The starting design was a 113-residue nanobody (VHH), modelled with its three CDRs and a little framework against the response regulator of citrate/malate metabolism from Lacticaseibacillus paracasei, possibly just one domain of that protein.

Target sequence: MTNILIVEDDPMVQFIHRNYLEKIGTFDTIYSSETIAEAKKLLSSRSIQLVLLDIRLKDGNGIDFLTDLRRTKQTVDVILITAANEVNIVNVDVS

Starting nanobody: QVQLVESGGGLVQPGRSLRLSCAASGYTSSSVIMAWYRQAPGKQRELVASILSSGNTNYADSVKGRFTISRDNGKNTVYLQMNSLKPEDTAVYYCNVFLSDYWGQGTQVTVSS

The two are predicted to dock like this:
């Protein structure tokens, strides 16, 4: 089971990523949030295995959010997304 | 620079098994999500299997119960064990860092009745 959270404040970009993941068809539930605050609530209340995380968000920096997740020992996989669709960074978690 | 090299493809009869390997260099494979895709002639490339850094795995419905993705972090290598092969599994199989532009060259799997 792989539930995904998309963290993206642009609705059109969110729609594009959601459609891509749905076309792949191997994932279970795809959640969305427009803010880091919403993302934190979803991570605490839902079973999520993968986060697609935009670096630039209206309420903060995605890299700072990723850093906070790892500081608190959250092991969820993270793919960072840039405006240019550049190389994704999957977060390295030390257990 | 990131390099992915697939191997293990070949021609086999239906019902047989193959094990594909994807050797990775230029990054730490334990920190990324790795995927196997395949593309049959005249079809779109499709995800076959993926493995998260946690070890969590996902499979296309068409291969569930027959294919197994695994990772050997010590060798920086990802595997696809393909059992009970069918002619429909005939395709070029690609290793990919999930959601990236990093792809291998592909390895041909042909299942011929």
């Amino acid at each position: 089971m792989t539930n995904i959270l998309i963290v993206e404040d642009d609705p059109m970009v969110q729609f594009i990523h959601r459609n891509y993941l749905e076309k792949i068809g191997t994932f279970d539930t795809i959640y969305s949030s427009e803010t880091i605050a919403e993302a934190k609530k979803l991570l605490s209340s839902r079973s999520i295995q993968l986060v697609l995380l935009d670096i630039r968000l209206k309420d903060g920096n995605g890299i700072d959010f990723l850093t906070d997740l790892r500081r608190t020992k959250q092991t969820v996989d993270v793919i960072l997304i840039t405006a240019a669709n550049e190389v994704n960074i999957v977060n390295v978690d030390v257990s | 620079q990131v390099q992915l090299v697939e191997s293990g493809g070949g021609l086999v009869q239906p019902g047989r098994s193959l094990r594909l390997s994807c050797a990775a260099s230029g990054y730490t494979s334990s920190s990324v999500i790795m995927a196997w895709y395949r593309q049959a002639p005249g079809k779109q490339r499709e995800l076959v299997a993926s493995i998260l850094s946690s070890g969590n795995t996902n499979y296309a419905d068409s291969v569930k119960g027959r294919f197994t993705i695994s990772r050997d972090n010590g060798k920086n290598t990802v595997y696809l064990q393909m059992n009970s092969l069918k002619p429909e599994d005939t395709a070029v199989y690609y290793c990919n860092v999930f959601l990236s532009d990093y792809w291998g060259q592909g390895t041909q799997v042909t299942v011929s009745s």

Numbering runs sequentially along each chain and follows no antibody scheme. All structures and effects described here were predicted by computation, and none was checked by experiment.

In CDR3, F98 rested on target I24, F27 and I79, and L99 on target Y20, L52 and I79. CDR1 placed I33 against target L50, D77 and I79, while framework L47 lay on target I24 and T26. CDR2 was more polar: S53 hydrogen-bonded to target D77, N56 to target T2 and the M1 backbone, and N58 to target T2. N58 also touched target F27, and binder L52 lay against target Q49 and D77. This design was the initial reference, and each variant was built on and compared with the reference of the moment.

L99F, in CDR3, scored level with the reference. The phenylalanine kept the leucine's contacts with target Y20, L52 and I79 and also reached V87. This mostly hydrophobic patch accommodated a ring, but the extra reach brought no advantage, and L99 stayed.

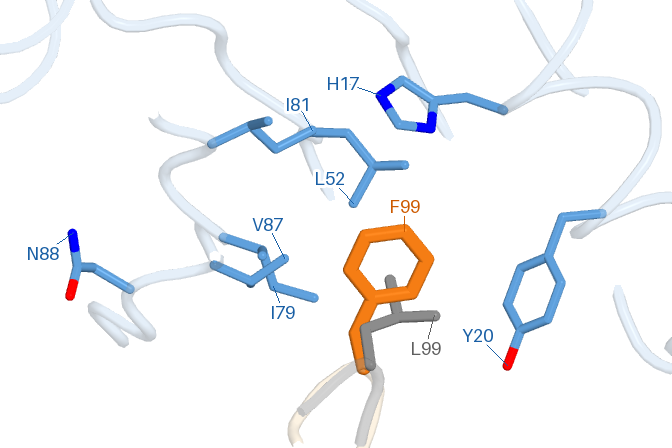
L99F near target Y20, L52, I79 and V87, with the old side chain in gray, the new one in orange and target residues in blue. Here and below, any dashes link polar atoms that lie close in one sampled model; some don't hold up in repeat predictions, and the text doesn't count them.

S31N, in CDR1, left predicted binding essentially unchanged. Serine had only grazed target N91 and V92, whereas asparagine made a backbone hydrogen bond to N91 and lay against D93. These added contacts near the target's C-terminus apparently counted for little, and the swap was dropped.

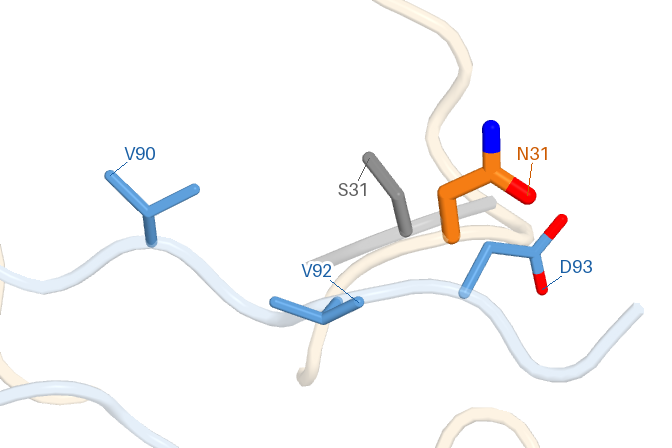
S31N beside target V90, V92 and D93.

N56S, in CDR2, was a poorer predicted binder. The asparagine had hydrogen-bonded to target T2 and the M1 backbone, and with serine the complex could not be modelled reliably. A short hydroxyl side chain may be unable to replace an amide that both donates and accepts hydrogen bonds at greater reach. N56 was retained.

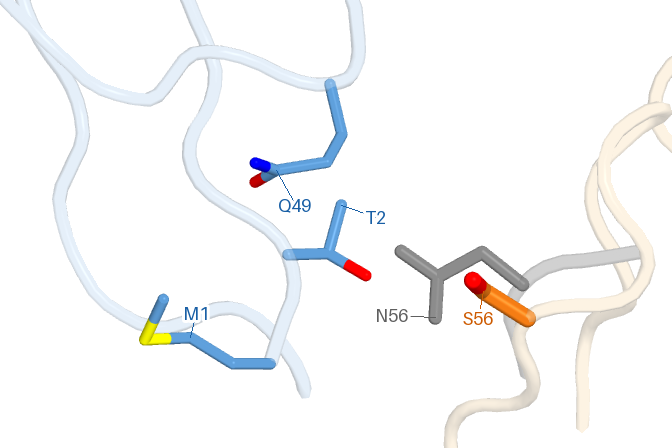
N56S with target M1, T2 and Q49.

The calculation was indifferent to V32I in CDR1. Valine had no consistent target contact, isoleucine just brushed target N91, and neighboring binder I33 picked up a contact with N91 too. One more carbon at the margin of the interface seemed to matter little, so the reference stood.

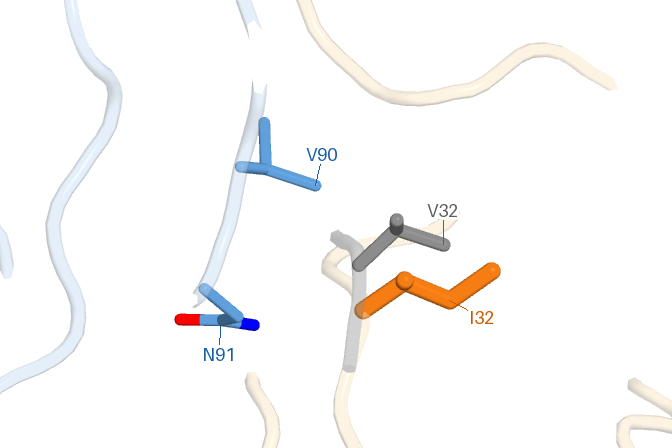
V32I near target V90 and N91.

S31F scored about the same as the reference. Despite its size, the ring touched target N91 and V92 as lightly as serine had. Elsewhere, binder V32 gained target D77 and I79, and S54 gained a hydrogen bond to D77. Meanwhile I33 lost D77, S53 lost its backbone bond to D77, and L99 lost I79. The gains and losses may have cancelled, and S31 was kept.

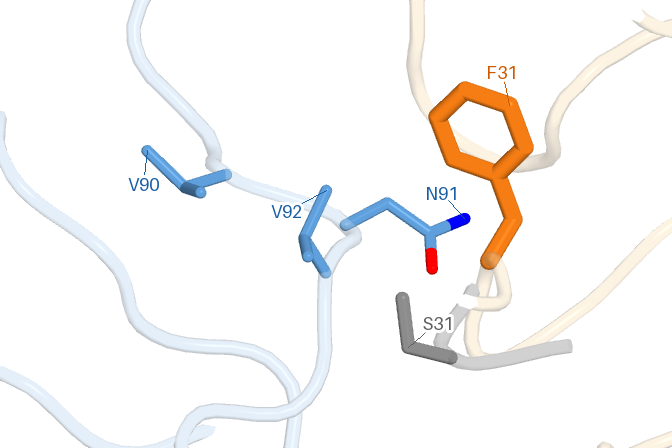
S31F alongside target V90, N91 and V92.

L52V+N56H, both in CDR2, underperformed in silico. The pair shortened the side chain lying on target Q49 and D77 and replaced the amide bonded to target M1 and T2 with an imidazole. No dependable binding arrangement emerged. Losing N56 would fit the serine result, but the two effects could not be separated, and neither swap was kept.

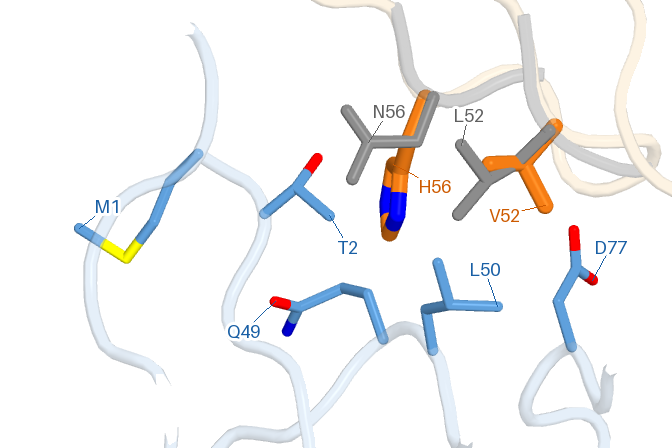
L52V+N56H laid onto the earlier design's pose, with target M1, T2, Q49, L50 and D77.

N56Y was disfavored by the calculation. The nanobody's placement became uncertain, leaving no way to tell whether tyrosine could bond to target M1 or T2. With both a smaller and a larger hydroxyl-bearing residue falling short, the likely preference was for asparagine's particular length and amide geometry. The reference was unchanged.

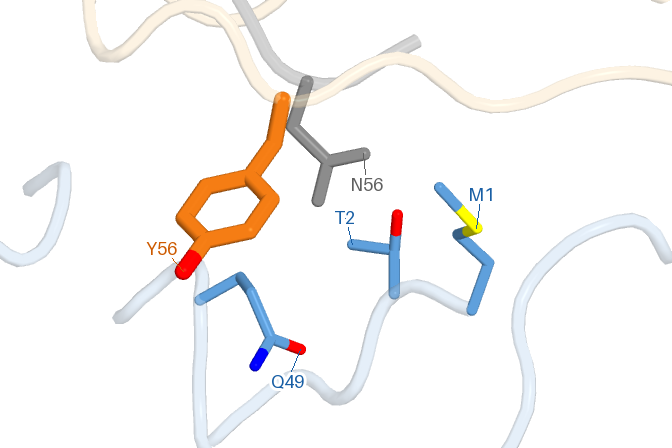
N56Y next to target M1, T2 and Q49.

V32L neither outperformed nor underperformed the reference in silico. Leucine skimmed target I89 and N91, where valine had made no lasting contact. Like isoleucine, it probably buried too little additional surface to register, and it was set aside.

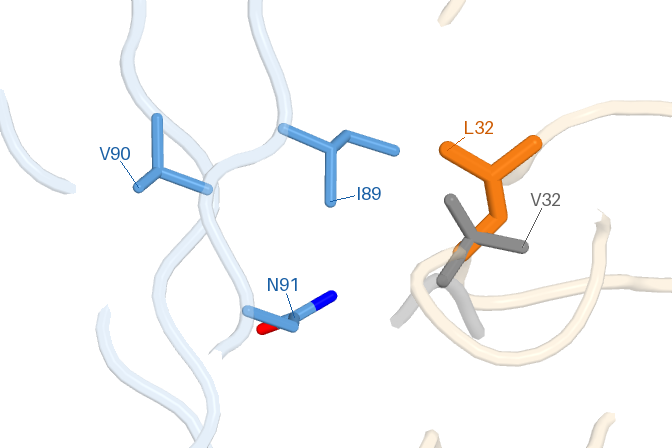
V32L near target I89, V90 and N91.

I33V, in CDR1, was a better predicted binder. Isoleucine had touched target L50, D77 and I79, while valine retained only D77, and adjacent binder V32 now settled against target N91. Removing a methyl group may have let the loop sit more comfortably on the target's strands, although the contacts alone did not explain the gain. This variant became the reference.

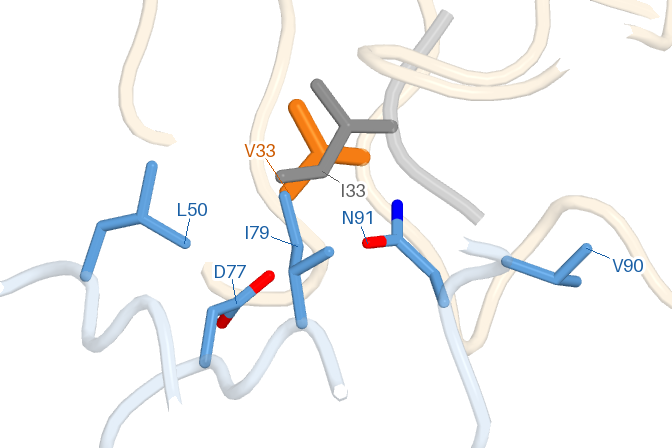
I33V with target L50, D77, I79 and N91.

V32I, now on the V33 background, again made no appreciable difference to predicted binding. Valine and isoleucine both rested on target N91, so the larger side chain found no new partner. V32 stayed.

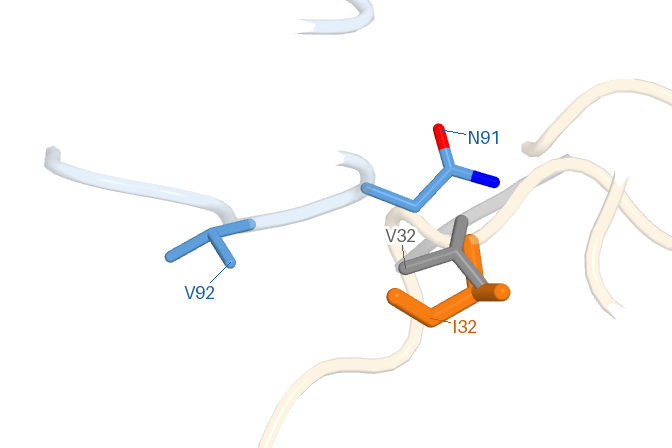
V32I beside target N91 and V92.

S29W+L99F scored above the reference. Position 29, in CDR1, had no persistent target contact as either serine or tryptophan. In CDR3, F99 kept target Y20, L52 and I79 and added H17 and I81, spanning helix and strand residues. Fuller coverage by the ring was a plausible explanation, but L99F alone had been neutral on the starting background, and W29 could have acted indirectly. Neither swap could be credited individually, and both passed into the new reference.

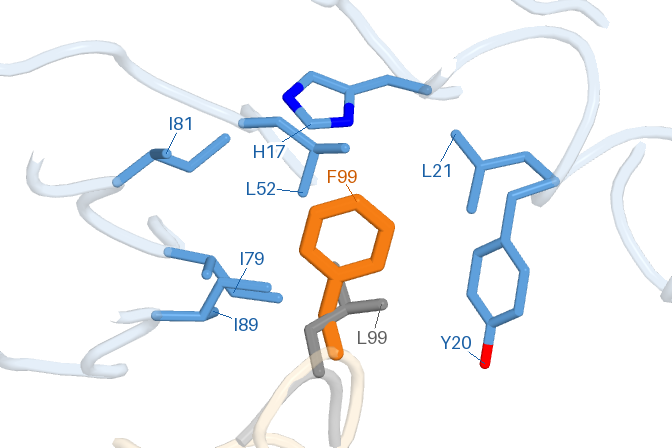
L99F, from S29W+L99F, among target H17, Y20, L52, I79 and I81.

L52F, in CDR2, scored far below the reference. The ring retained the leucine's contacts, by then target T2, Q49 and D77, and added L50. Binder N58 gained packing on target T2 and F98 on target L50, while N56 lost its bond to the target M1 backbone. The added contacts did not translate into better predicted binding, perhaps because a rigid ring crowded this largely polar spot. The swap was discarded.

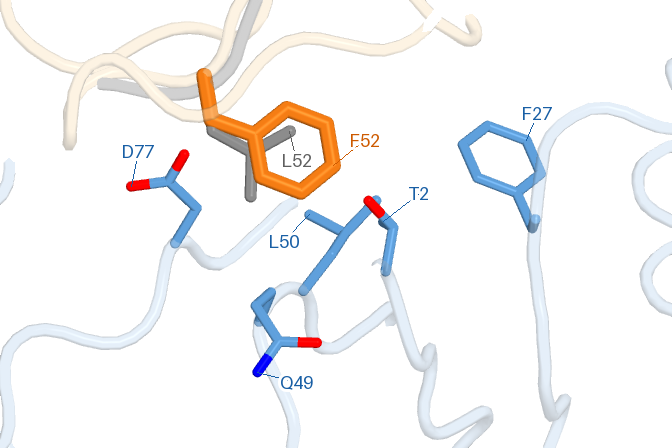
L52F against target T2, Q49, L50 and D77.

V33Y+N58T, in CDR1 and CDR2 respectively, was strongly disfavored, and the calculation found no trustworthy pose. V33 had touched target D77, while N58 had hydrogen-bonded to target T2 and packed on F27. Tyrosine may have been too bulky where valine had surpassed isoleucine, or threonine too short to stand in for the amide. Either or both could have been responsible, and the reference held.

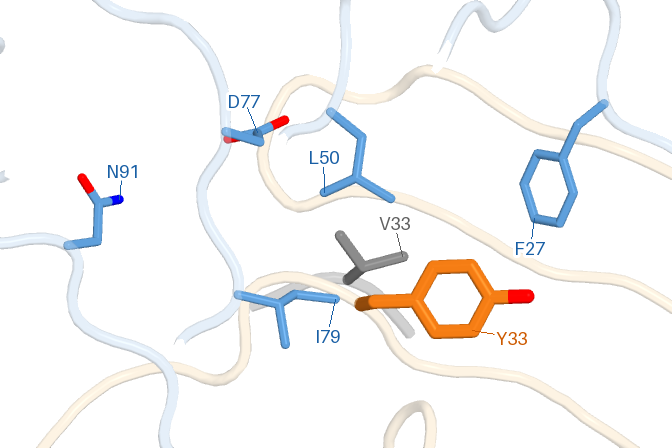
V33Y, from V33Y+N58T, near target L50, D77 and I79.

L52G outperformed the reference in silico. Glycine gave up the leucine's packing on target T2, Q49 and D77, leaving only a faint touch on D77. Binder V33 moved from target D77 to I79, L47 gained target T26, and S54 gained target T75. Hydrogen bonds from binder Y37 to target Y20 and from N56 to the target M1 backbone disappeared, so losing the latter was unlikely to be the whole explanation for L52F. The freed space or added flexibility may have allowed CDR2 to seat differently. G52 entered the reference.

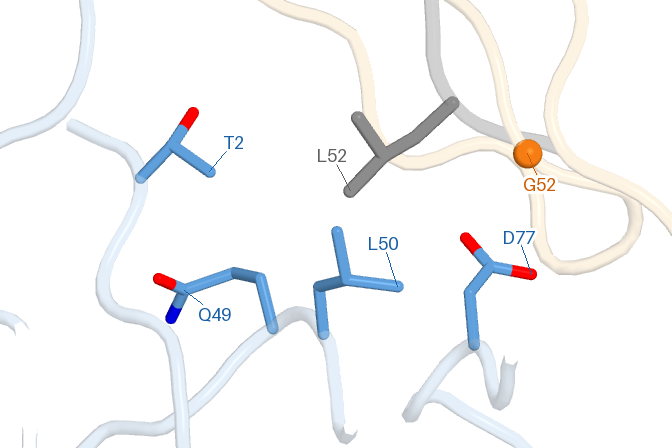
L52G with target T2, Q49, L50 and D77.

G52N was a much poorer predicted binder. Where glycine had grazed target D77, an amide could in principle have offered a hydrogen bond, yet no well-defined complex was obtained. The reseated loop may have lacked room for it or depended on glycine's backbone freedom. G52 remained.

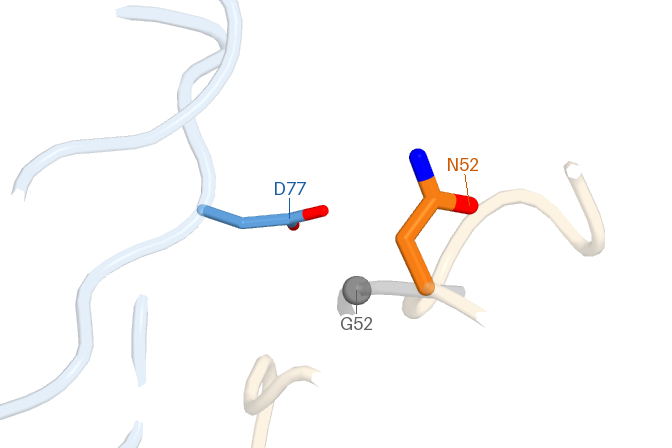
G52N next to target D77.

G55T, also in CDR2, scored below the reference. The slight contact with target D77 vanished and neighboring binder S54 lost its hydrogen bond to the target V76 backbone, although F99 gained a contact with target I79. A beta-branched residue restricts the backbone and may have distorted the turn that presents S54. The swap was not adopted.

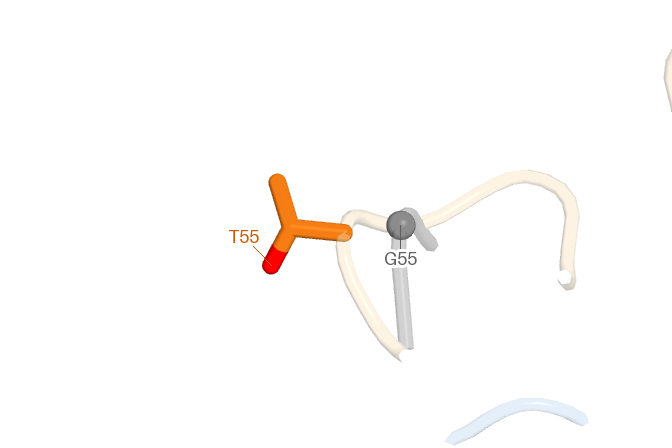
G55T, with no target residue close enough to be drawn.

G52I underperformed by a wide margin in silico. With isoleucine in place of the glycine that skimmed target D77, the binding mode was left unresolved. Polar and hydrophobic replacements had now both fared badly, suggesting a constraint of space or backbone shape. Size alone could not account for everything, since the similarly sized leucine had supported a pose. The reference kept G52.

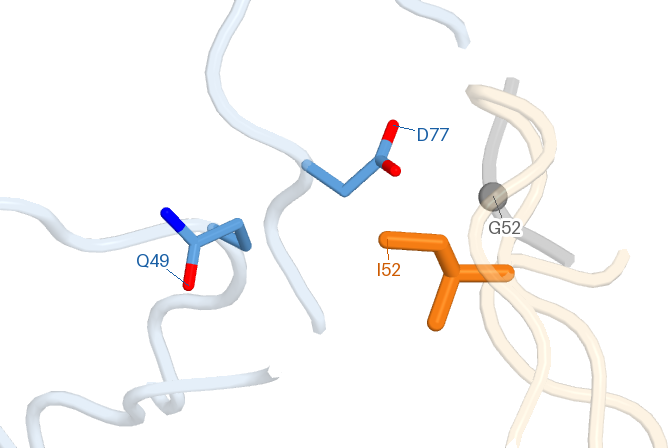
G52I near target Q49 and D77.

Y27I+F98I was heavily disfavored by the calculation. Binder Y27, in CDR1, had only brushed target I89, whereas F98, in CDR3, had lain on target L21, I24 and F27. The variant could not be placed with any confidence. Loss of the broad ring at 98 was the more obvious suspect, but Y27 might have supported its own loop, and neither swap was tried alone. Both were rejected.

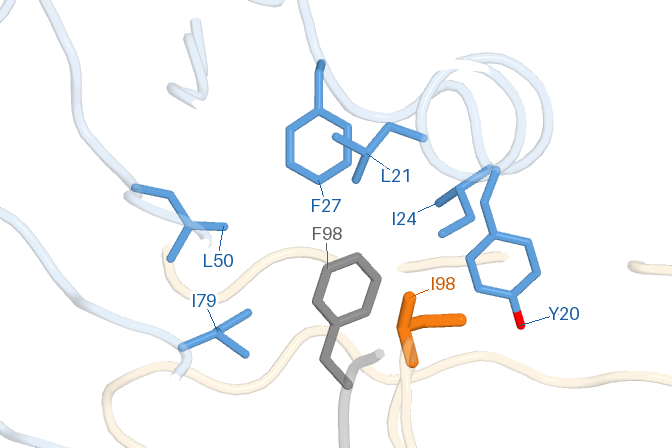
F98I, from Y27I+F98I, among target L21, I24 and F27.

The best design overall was therefore the reference carrying S29W+I33V+L52G+L99F. It was a far better predicted binder than the start, with an interface modelled at moderate confidence.

Final nanobody: QVQLVESGGGLVQPGRSLRLSCAASGYTWSSVVMAWYRQAPGKQRELVASIGSSGNTNYADSVKGRFTISRDNGKNTVYLQMNSLKPEDTAVYYCNVFFSDYWGQGTQVTVSS

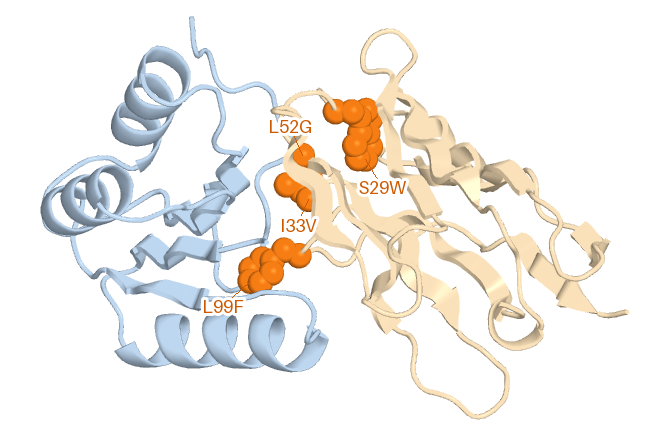
The whole final complex, with the target in pale blue, the binder in pale orange and the side chains that differ from the start as orange spheres.

Against this target, the predictions favored a hydrophobic CDR3 paired with a polar, hydrogen-bonding CDR2. In the final model, binder F98 covered target L21, I24 and F27, and F99 covered target H17, Y20, L21, L52, I81 and V87. Aromatic rings suited both positions, though neither was shown to be essential by itself. Small hydrophobic V33 sat on target I79 and framework L47 on target I24 and T26, while binder V2, T28, V32, S100 and Y102 lined the target loop at V87, I89 and N91.

Target D77 was the center of the polar network, bonding to binder S53, S54 and N56. S54 also engaged the target backbone at Q74 and V76, N56 did so at Q49 and T75, and N58 bonded to target T2 and T26. The calculations favored keeping asparagine at binder 56, glycine at 52 and 55, and valine at 33, and were indifferent to the swaps tried at 31 and 32. They argued against phenylalanine, asparagine or isoleucine at 52, threonine at 55, and serine or tyrosine at 56. With less certainty about the cause, they also disfavored tyrosine at 33 and the replacement of N58 or F98.